Scientist: The target is a DUF2187 domain-containing protein from Loigolactobacillus.

Target sequence: MFMAIEVGNLVRCKANGNMEADFSGTVEKVYENSALIAVTEYDEKDNMNIEDLQHKVIISLTKMKPIKAQK

Starting nanobody, numbered sequentially along the chain: QVQLQESGGGLVQPGGSLRLSCIASGRTIDDYGMGWFRQVPGKERTFVSGISSRSGSTYYVNSVKGRFTISRDRAKNTVYLQMNSLKPEDTAVYYCAAYTYTSDLAYWGQGTQVTVSS

This is the structural model for those sequences.
């Protein structure tokens, strides 16, 4: 079941063509089938990729999930 | 497991300043991305500011850039949010969060109220 993705949400994203490992961050803008993510947590394998991307990645909504409160 | 406790909220006039603190226990903040989120009644929590676990890079939503500063004190296992030039629009409950890129779950504190009013 999909949950709606909104600007300001914290999300976990699957690796894609621009990132070698999974990453997490916050949603800056939502498009029809994708979102712009400000990446804040990432694997060290992606240190150079993140600098090249200026810490922002556009990724499909199908490759992300909201990070929920732990209780 | 990490437990988070926010403090430092209160009532302040427009243009004023507050410093929020988020004390972590159970685990070191070095293990997590740390962030501040805020929530007004009837809406979901939204990102305000974050600090990356490994790099220490800081992130801000556009509406707070130049006014808010996130920082951490690893020795005290604490994250701060210095809030300057406060506006009524900043009124919200502020939450501290600890998260990673390997889990769908984050740890949250109970929140601290910030009210900016004449």
């Amino acid at each position: 079941m999909f949950m709606a993705i909104e600007v300001g949400n914290l999300v976990r994203c699957k690796a894609n063509g621009n990132m070698e490992a999974d990453f997490s961050g916050t949603v800056e803008k939502v498009y029809e089938n994708s979102a712009l993510i400000a990446v804040t947590e990432y694997d060290e394998k992606d240190n150079m990729n993140i600098e090249d991307l200026q810490h922002k990645v556009i990724i499909s909504l199908t490759k992300m999930k909201p990070i929920k409160a732990q209780k | 497991q990490v437990q988070l406790q926010e403090s430092g909220g209160g009532l302040v006039q427009p243009g004023g300043s507050l410093r929020l603190s988020c004390i972590a226990s159970g685990r070191t903040i070095d293990d997590y991305g740390m962030g501040w989120f805020r929530q007004v009644p009837g809406k979901e929590r939204t990102f305000v500011s974050g600090i990356s676990s490994r790099s220490g890079s800081t992130y801000y939503v556009n509406s707070v850039k130049g006014r808010f500063t996130i920082s951490r004190d690893r020795a005290k296992n604490t994250v701060y949010l210095q809030m300057n030039s406060l506006k009524p629009e900043d009124t919200a409950v502020y939450y501290c969060a600890a998260y990673t890129y390997t889990s769908d779950l984050a740890y949250w504190g109970q929140g601290t109220q910030v009210t900016v009013s004449s």

The structures and binding effects here are predicted rather than measured, and could be mistaken.

Suppose Y99V and Y107N are introduced into the binder's CDR3. What happens to binding?

Colleague: It probably weakens greatly. The binder's Y99 rests against target L10 and E41 and hydrogen-bonds to T40, while its Y107 lies against target Q70. Valine lacks tyrosine's reach and hydroxyl, and asparagine lacks its broad ring. This candidate has no reliable pose, and either substitution could be responsible.

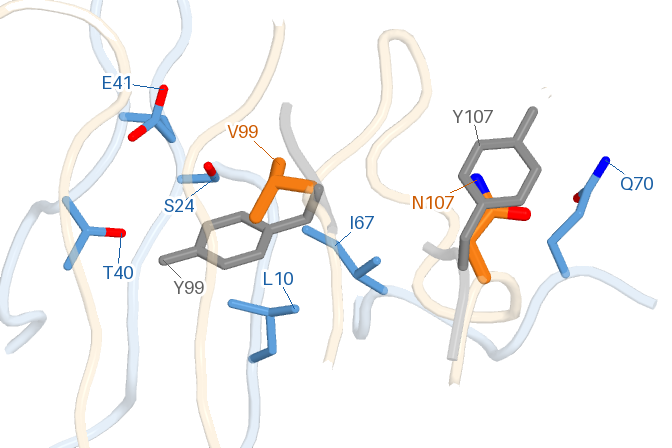
Y99V and Y107N overlaid on the earlier pose near target L10, T40, E41 and Q70, with old side chains gray, new ones orange and target residues blue. These views use one predicted model apiece and draw its polar contacts as dashes; the text counts only contacts that most of the models share.

Scientist: Does the Y101H and L105F candidate bind more tightly than the starting design?

Colleague: No, far less tightly, by prediction. In CDR3, Y101 covers target D22, F23 and E41 through D43, hydrogen-bonding to D43 and, through its backbone, to R12. L105 leans on target K68 and Q70. Histidine shortens one side chain and phenylalanine enlarges the other, but without a credible pose the cause is unclear.

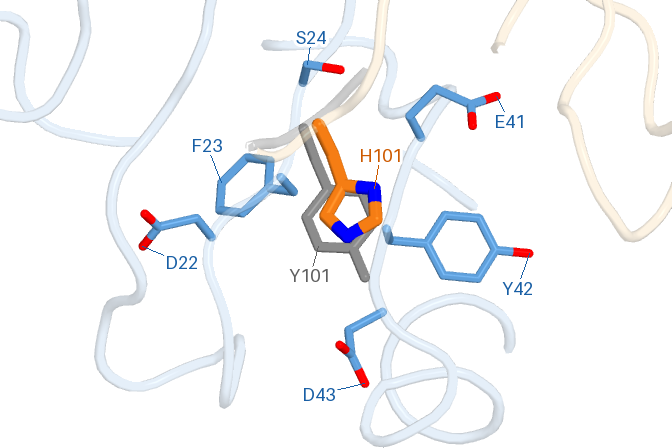
Y101H overlaid on the earlier pose beside target D22, F23, Y42 and D43.

Scientist: Can you say whether the binder attaches better after Y101V and S103G?

Colleague: It is predicted to attach less well. Valine keeps most of tyrosine's packing but loses the hydrogen bonds to target D43 and R12. CDR3 position 103 only grazes target R12 and I67 either way. The binder's D104 also loses its salt bridge to target K65, suggesting that the loop shifts.

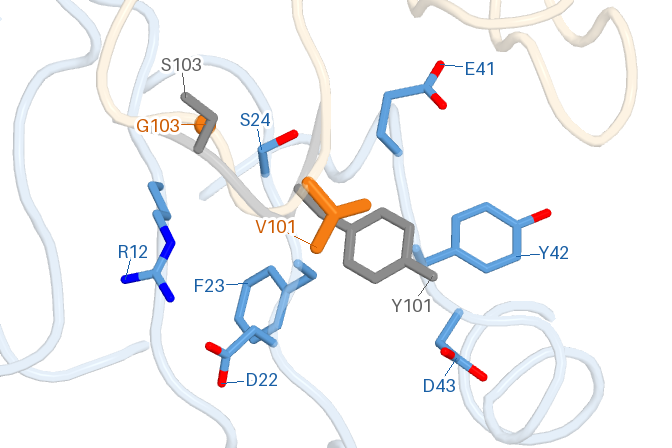
Y101V and S103G with target R12, F23, E41 and D43.

Scientist: Does the T100S and A106S candidate lose affinity?

Colleague: Yes, the predicted loss is large. Both CDR3 residues hydrogen-bond through their backbones, T100 to target S24 and A106 to target K68 and Q70. Serine could in principle keep those bonds, so the contacts don't explain why no dependable pose emerges.

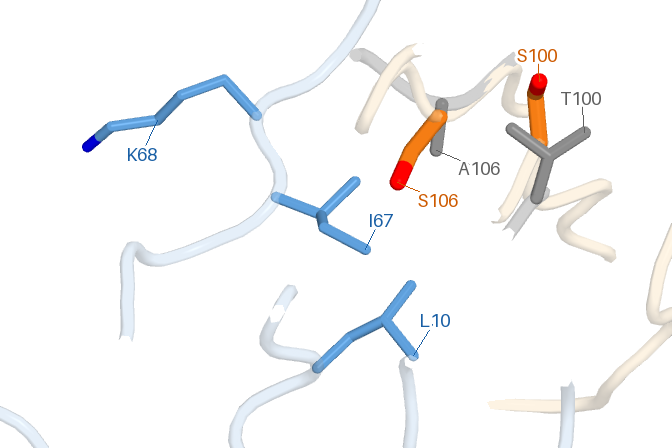
T100S and A106S overlaid on the earlier pose near target L10, I67 and K68.

Scientist: Do G33S and Y59H weaken the interaction?

Colleague: Yes, they are expected to. G33 in CDR1 brushes target E41, where serine may crowd things. Y59 in CDR2 lies against target T40 and hydrogen-bonds to H55 and the V39 backbone, which the shorter histidine may not reach. The new pose is too uncertain to confirm either idea.

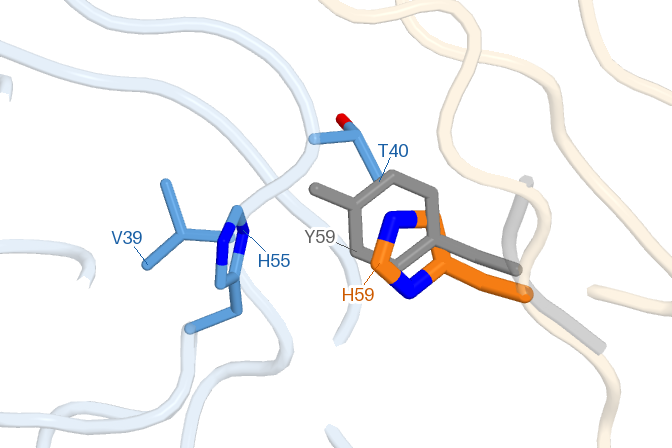
Y59H beside target V39, T40 and H55.

Scientist: Suppose we introduce S55L and L105Q. What happens?

Colleague: Probably little change in binding. In CDR2, S55 skims target Y42, and leucine finds no lasting contact. Glutamine at 105 gives up the packing on target K68 and just reaches Q70. The binder's R54 gains a hydrogen bond to the target's Y42 backbone, while its T102 loses one to target R12, so the changes may offset. The starting design remains the best design so far.

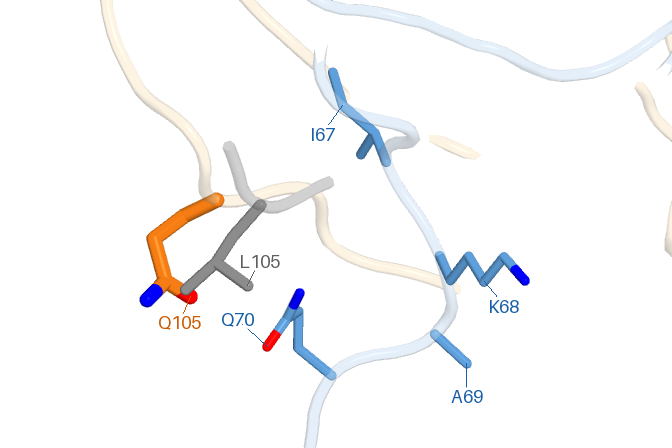
L105Q beside target K68, A69 and Q70.

Scientist: Does the R54Y and S103W candidate bind more tightly?

Colleague: No, it is predicted to bind much less tightly. Tyrosine cannot replace the salt bridge from CDR2's R54 to target E44. Tryptophan adds great bulk where serine hardly meets target R12 and I67. Lost charge or crowding could each matter, but there is no trustworthy pose to judge from.

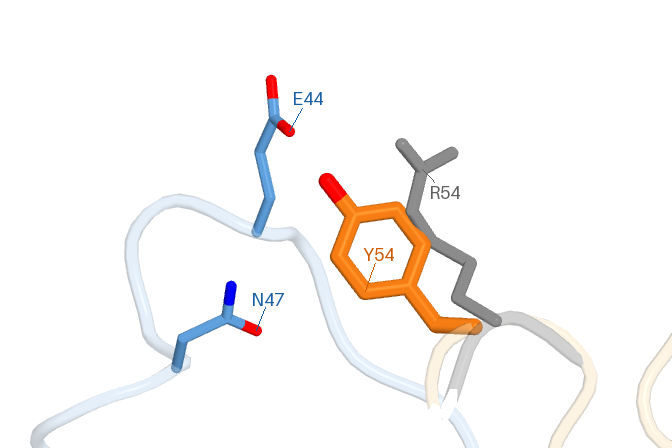
R54Y overlaid on the earlier pose near target E44 and N47.

Scientist: Does the binder attach better after D104Q and Y107D?

Colleague: No, much less well in the prediction. D104 forms salt bridges with target R12 and K65, and a backbone hydrogen bond with K68. Neutral glutamine gives up that charge pairing, while aspartate at 107 removes the ring lying against target Q70. The placement becomes unreliable.

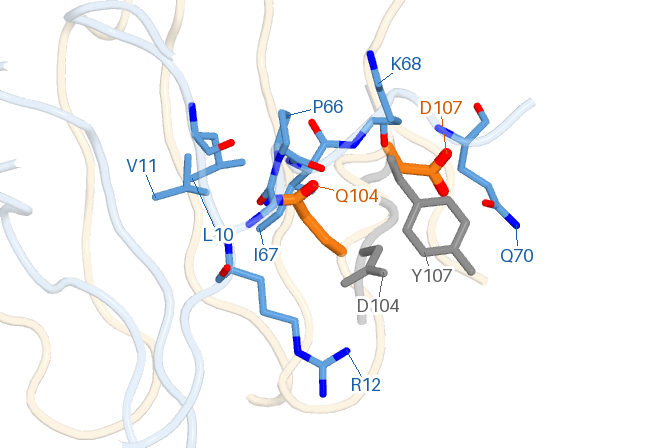
D104Q and Y107D overlaid on the earlier pose near target R12, K65, K68 and Q70.

Scientist: Does the S55M and Y101S candidate lose affinity?

Colleague: No, it gains predicted affinity and becomes the best design so far, so both substitutions carry forward. M55 only skims target Y42, as serine does. S101 gives up contact with target D22, Y42 and D43, but keeps the backbone bond to R12 and the packing on F23 and E41. The binder's G33 gains a backbone hydrogen bond to target E41, and its Y99 now also rests on target S24. Serine may let the loops settle closer, though its effect isn't isolated from methionine's.

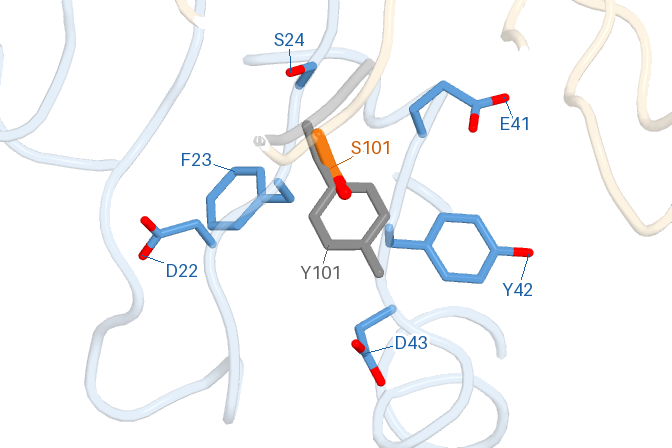
Y101S with target D22, F23, E41, Y42 and D43.

Scientist: Do Y99I and L105Y weaken the interaction from there?

Colleague: Yes, the predicted weakening is severe. Y99 now spans target L10, S24, T40 and E41. Isoleucine is hydrophobic but has neither the flat ring nor a hydroxyl for T40. Tyrosine at 105 may also be too bulky against target K68 and Q70. No convincing pose remains.

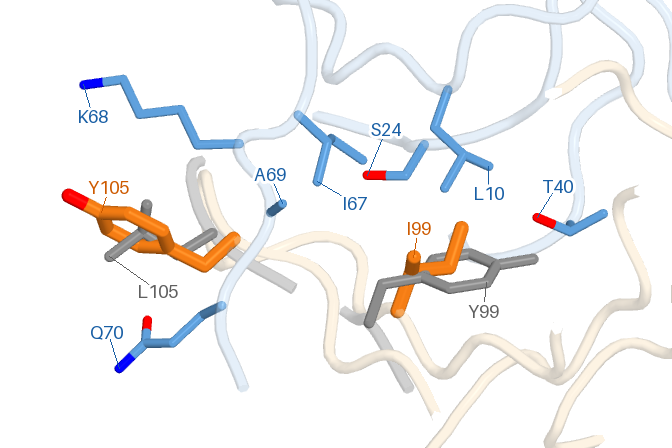
Y99I and L105Y near target L10, T40, K68 and Q70.

Scientist: Suppose the substitutions are Y99H and L105S instead. What happens?

Colleague: Binding would likely weaken a great deal, with no settled pose. Histidine offers a ring and hydrogen bonding, but may fall short of target T40. Serine removes most of the side chain that leucine lays against target K68 and Q70.

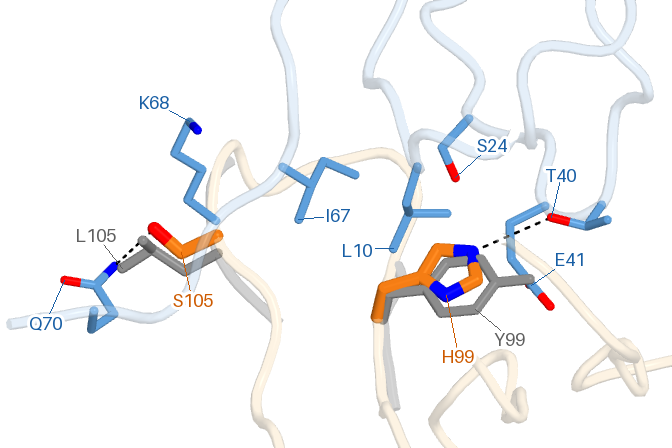
Y99H and L105S near target S24, T40, K68 and Q70.

Scientist: Does the Y99F and D104G candidate bind more tightly than the best design so far?

Colleague: No, the prediction is far weaker binding and an uncertain pose. Phenylalanine keeps the ring but lacks the hydroxyl for target T40. Glycine removes the salt bridge to target R12 and may loosen the backbone that bonds to K68. With both changed, this doesn't show that the hydroxyl itself is essential.

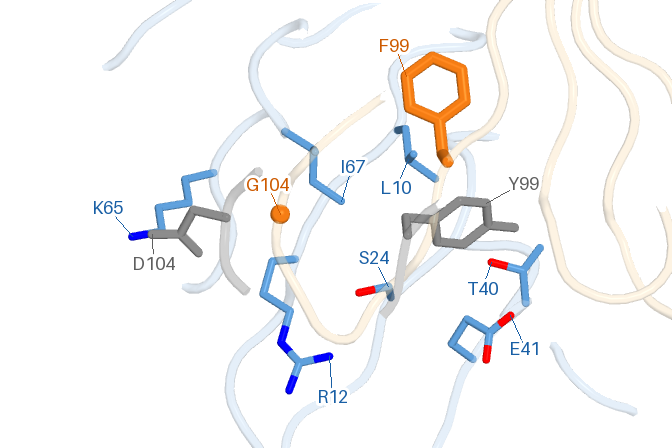
Y99F and D104G near target L10, R12, T40 and K65.

Scientist: Can you say whether the binder attaches better after M55S and S101R?

Colleague: It is expected to attach far less well. Position 55 returns to serine and still skims target Y42. Arginine packs broadly, forms a salt bridge with target D43 and hydrogen-bonds to the D22 backbone. However, position 101 loses its backbone bond to target R12, and the binder's Y99 leaves target S24. Valine at 101 also lacks that R12 bond, so the loop's seating may matter more than extra side-chain contacts.

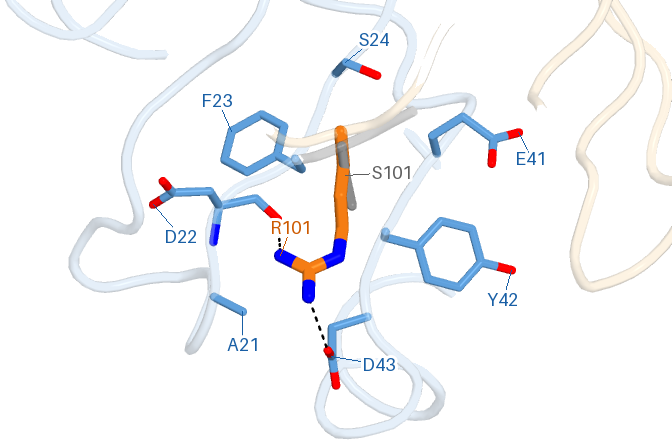
S101R with target D22, F23, Y42 and D43.

Scientist: Does the G33A and S101L candidate lose affinity?

Colleague: Yes, a great deal of predicted affinity. G33 bonds through its backbone to target E41, and even a methyl group might obstruct that approach. Leucine might disturb the fit that serine has against target F23, E41 and R12. Without a reliable pose, both remain guesses.

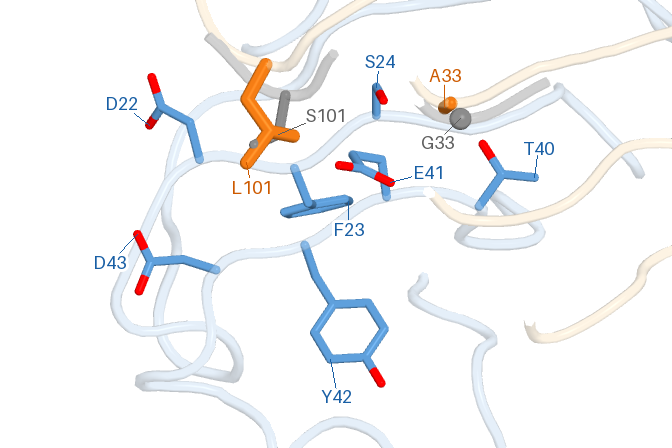
S101L and G33A near target F23, T40 and E41.

Scientist: Do I51L and Y99N weaken the interaction?

Colleague: Yes, sharply, according to the prediction, and the pose is doubtful. I51 in CDR2 hardly touches target E41, though leucine could alter the binder's own packing. Asparagine at 99 can hydrogen-bond, but is probably too small to cover target L10 and S24 while reaching T40.

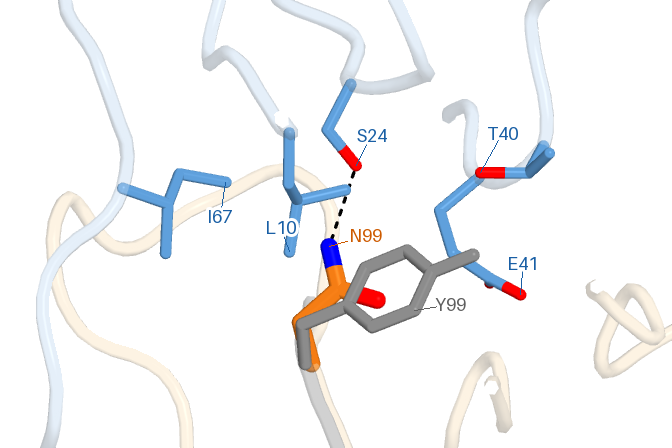
Y99N near target L10, S24, T40 and E41.

Scientist: Suppose D31N and S52H are introduced. What happens to binding?

Colleague: It would likely improve, and this becomes the best design so far, with both substitutions kept. CDR1 position 31 has no stable target contact before or after. In CDR2, S52 by now only grazes target T40 and E41, whereas histidine packs against E41 and Y42 and hydrogen-bonds to the Y42 backbone. The binder's G33 does lose its bond to target E41. Histidine's reach is the visible explanation, but removing a negative charge at 31 could also help near this acidic patch.

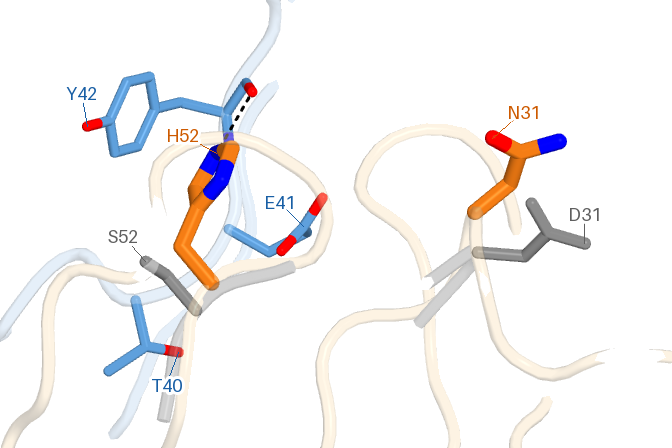
S52H and D31N with target T40, E41 and Y42.

Scientist: Does the S103N and D104T candidate bind more tightly than that?

Colleague: No, it is computed to bind far less tightly, with no firm pose. D104 pairs with both target R12 and K65 in the best design so far, and threonine has no charge to offer them. Asparagine also enlarges position 103, which only brushes target R12 and I67.

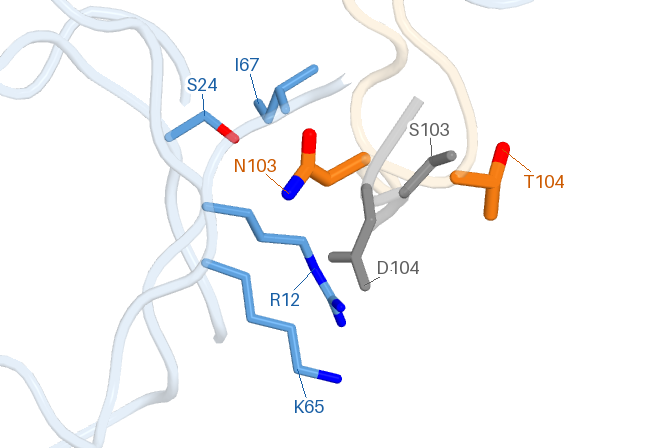
S103N and D104T overlaid on the earlier pose near target R12, K65 and I67.

Scientist: Does the binder attach better after G33S and T102I?

Colleague: No, the prediction has it attaching much less well, without a dependable pose. G33 just touches target E41, and T102 in CDR3 just touches target R12. Such light contacts don't explain the drop, although added bulk or altered loop shapes might.

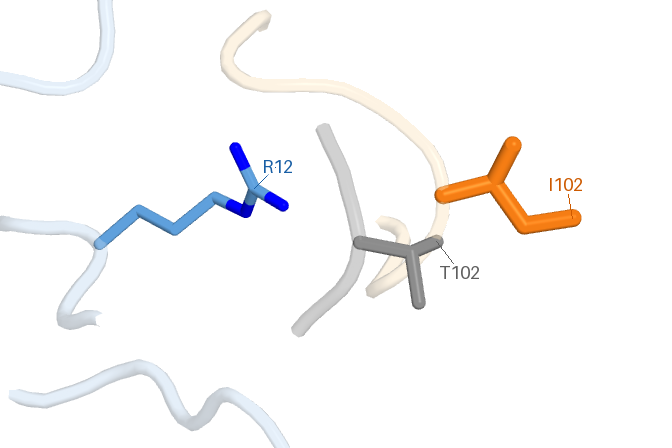
T102I overlaid on the earlier pose beside target R12.

Scientist: Which design comes out best overall?

Colleague: The one carrying D31N, S52H, S55M and Y101S. Its predicted binding is far better than the starting design's, and its modelled interface is moderately confident.

Final sequence: QVQLQESGGGLVQPGGSLRLSCIASGRTIDNYGMGWFRQVPGKERTFVSGIHSRMGSTYYVNSVKGRFTISRDRAKNTVYLQMNSLKPEDTAVYYCAAYTSTSDLAYWGQGTQVTVSS

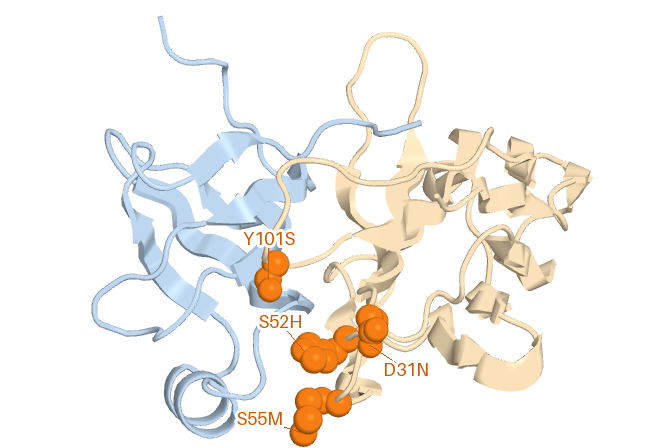
The whole final complex, with the target pale blue, the binder pale orange and side chains that differ from the start as orange spheres.

Scientist: What does this target want from a binder?

Colleague: The predictions favor a CDR3 held by backbone hydrogen bonds, from T100 to target S24, S101 to target R12, and D104 and A106 to the target's K68 to Q70 stretch. They favor tyrosine at 99, covering target L10 and bonding to T40, a small serine at 101, and aspartate at 104 between target R12 and K65. The binder's L105, Y107 and W108 add packing along the target's tail.

In CDR2, the favored arrangement has histidine at 52 against target E41 and Y42, serine at 53 bonding to E41, and tyrosine at 59 reaching target V39 and H55. Framework F37 and F47 supply aromatic packing around target G8, L10 and T26.

The predictions argue against replacing the binder's Y99, neutralizing D104, enlarging G33, or adding side-chain contacts at 101 at the cost of its backbone bond. Every candidate changes two positions, so these preferences are inferred from pairs.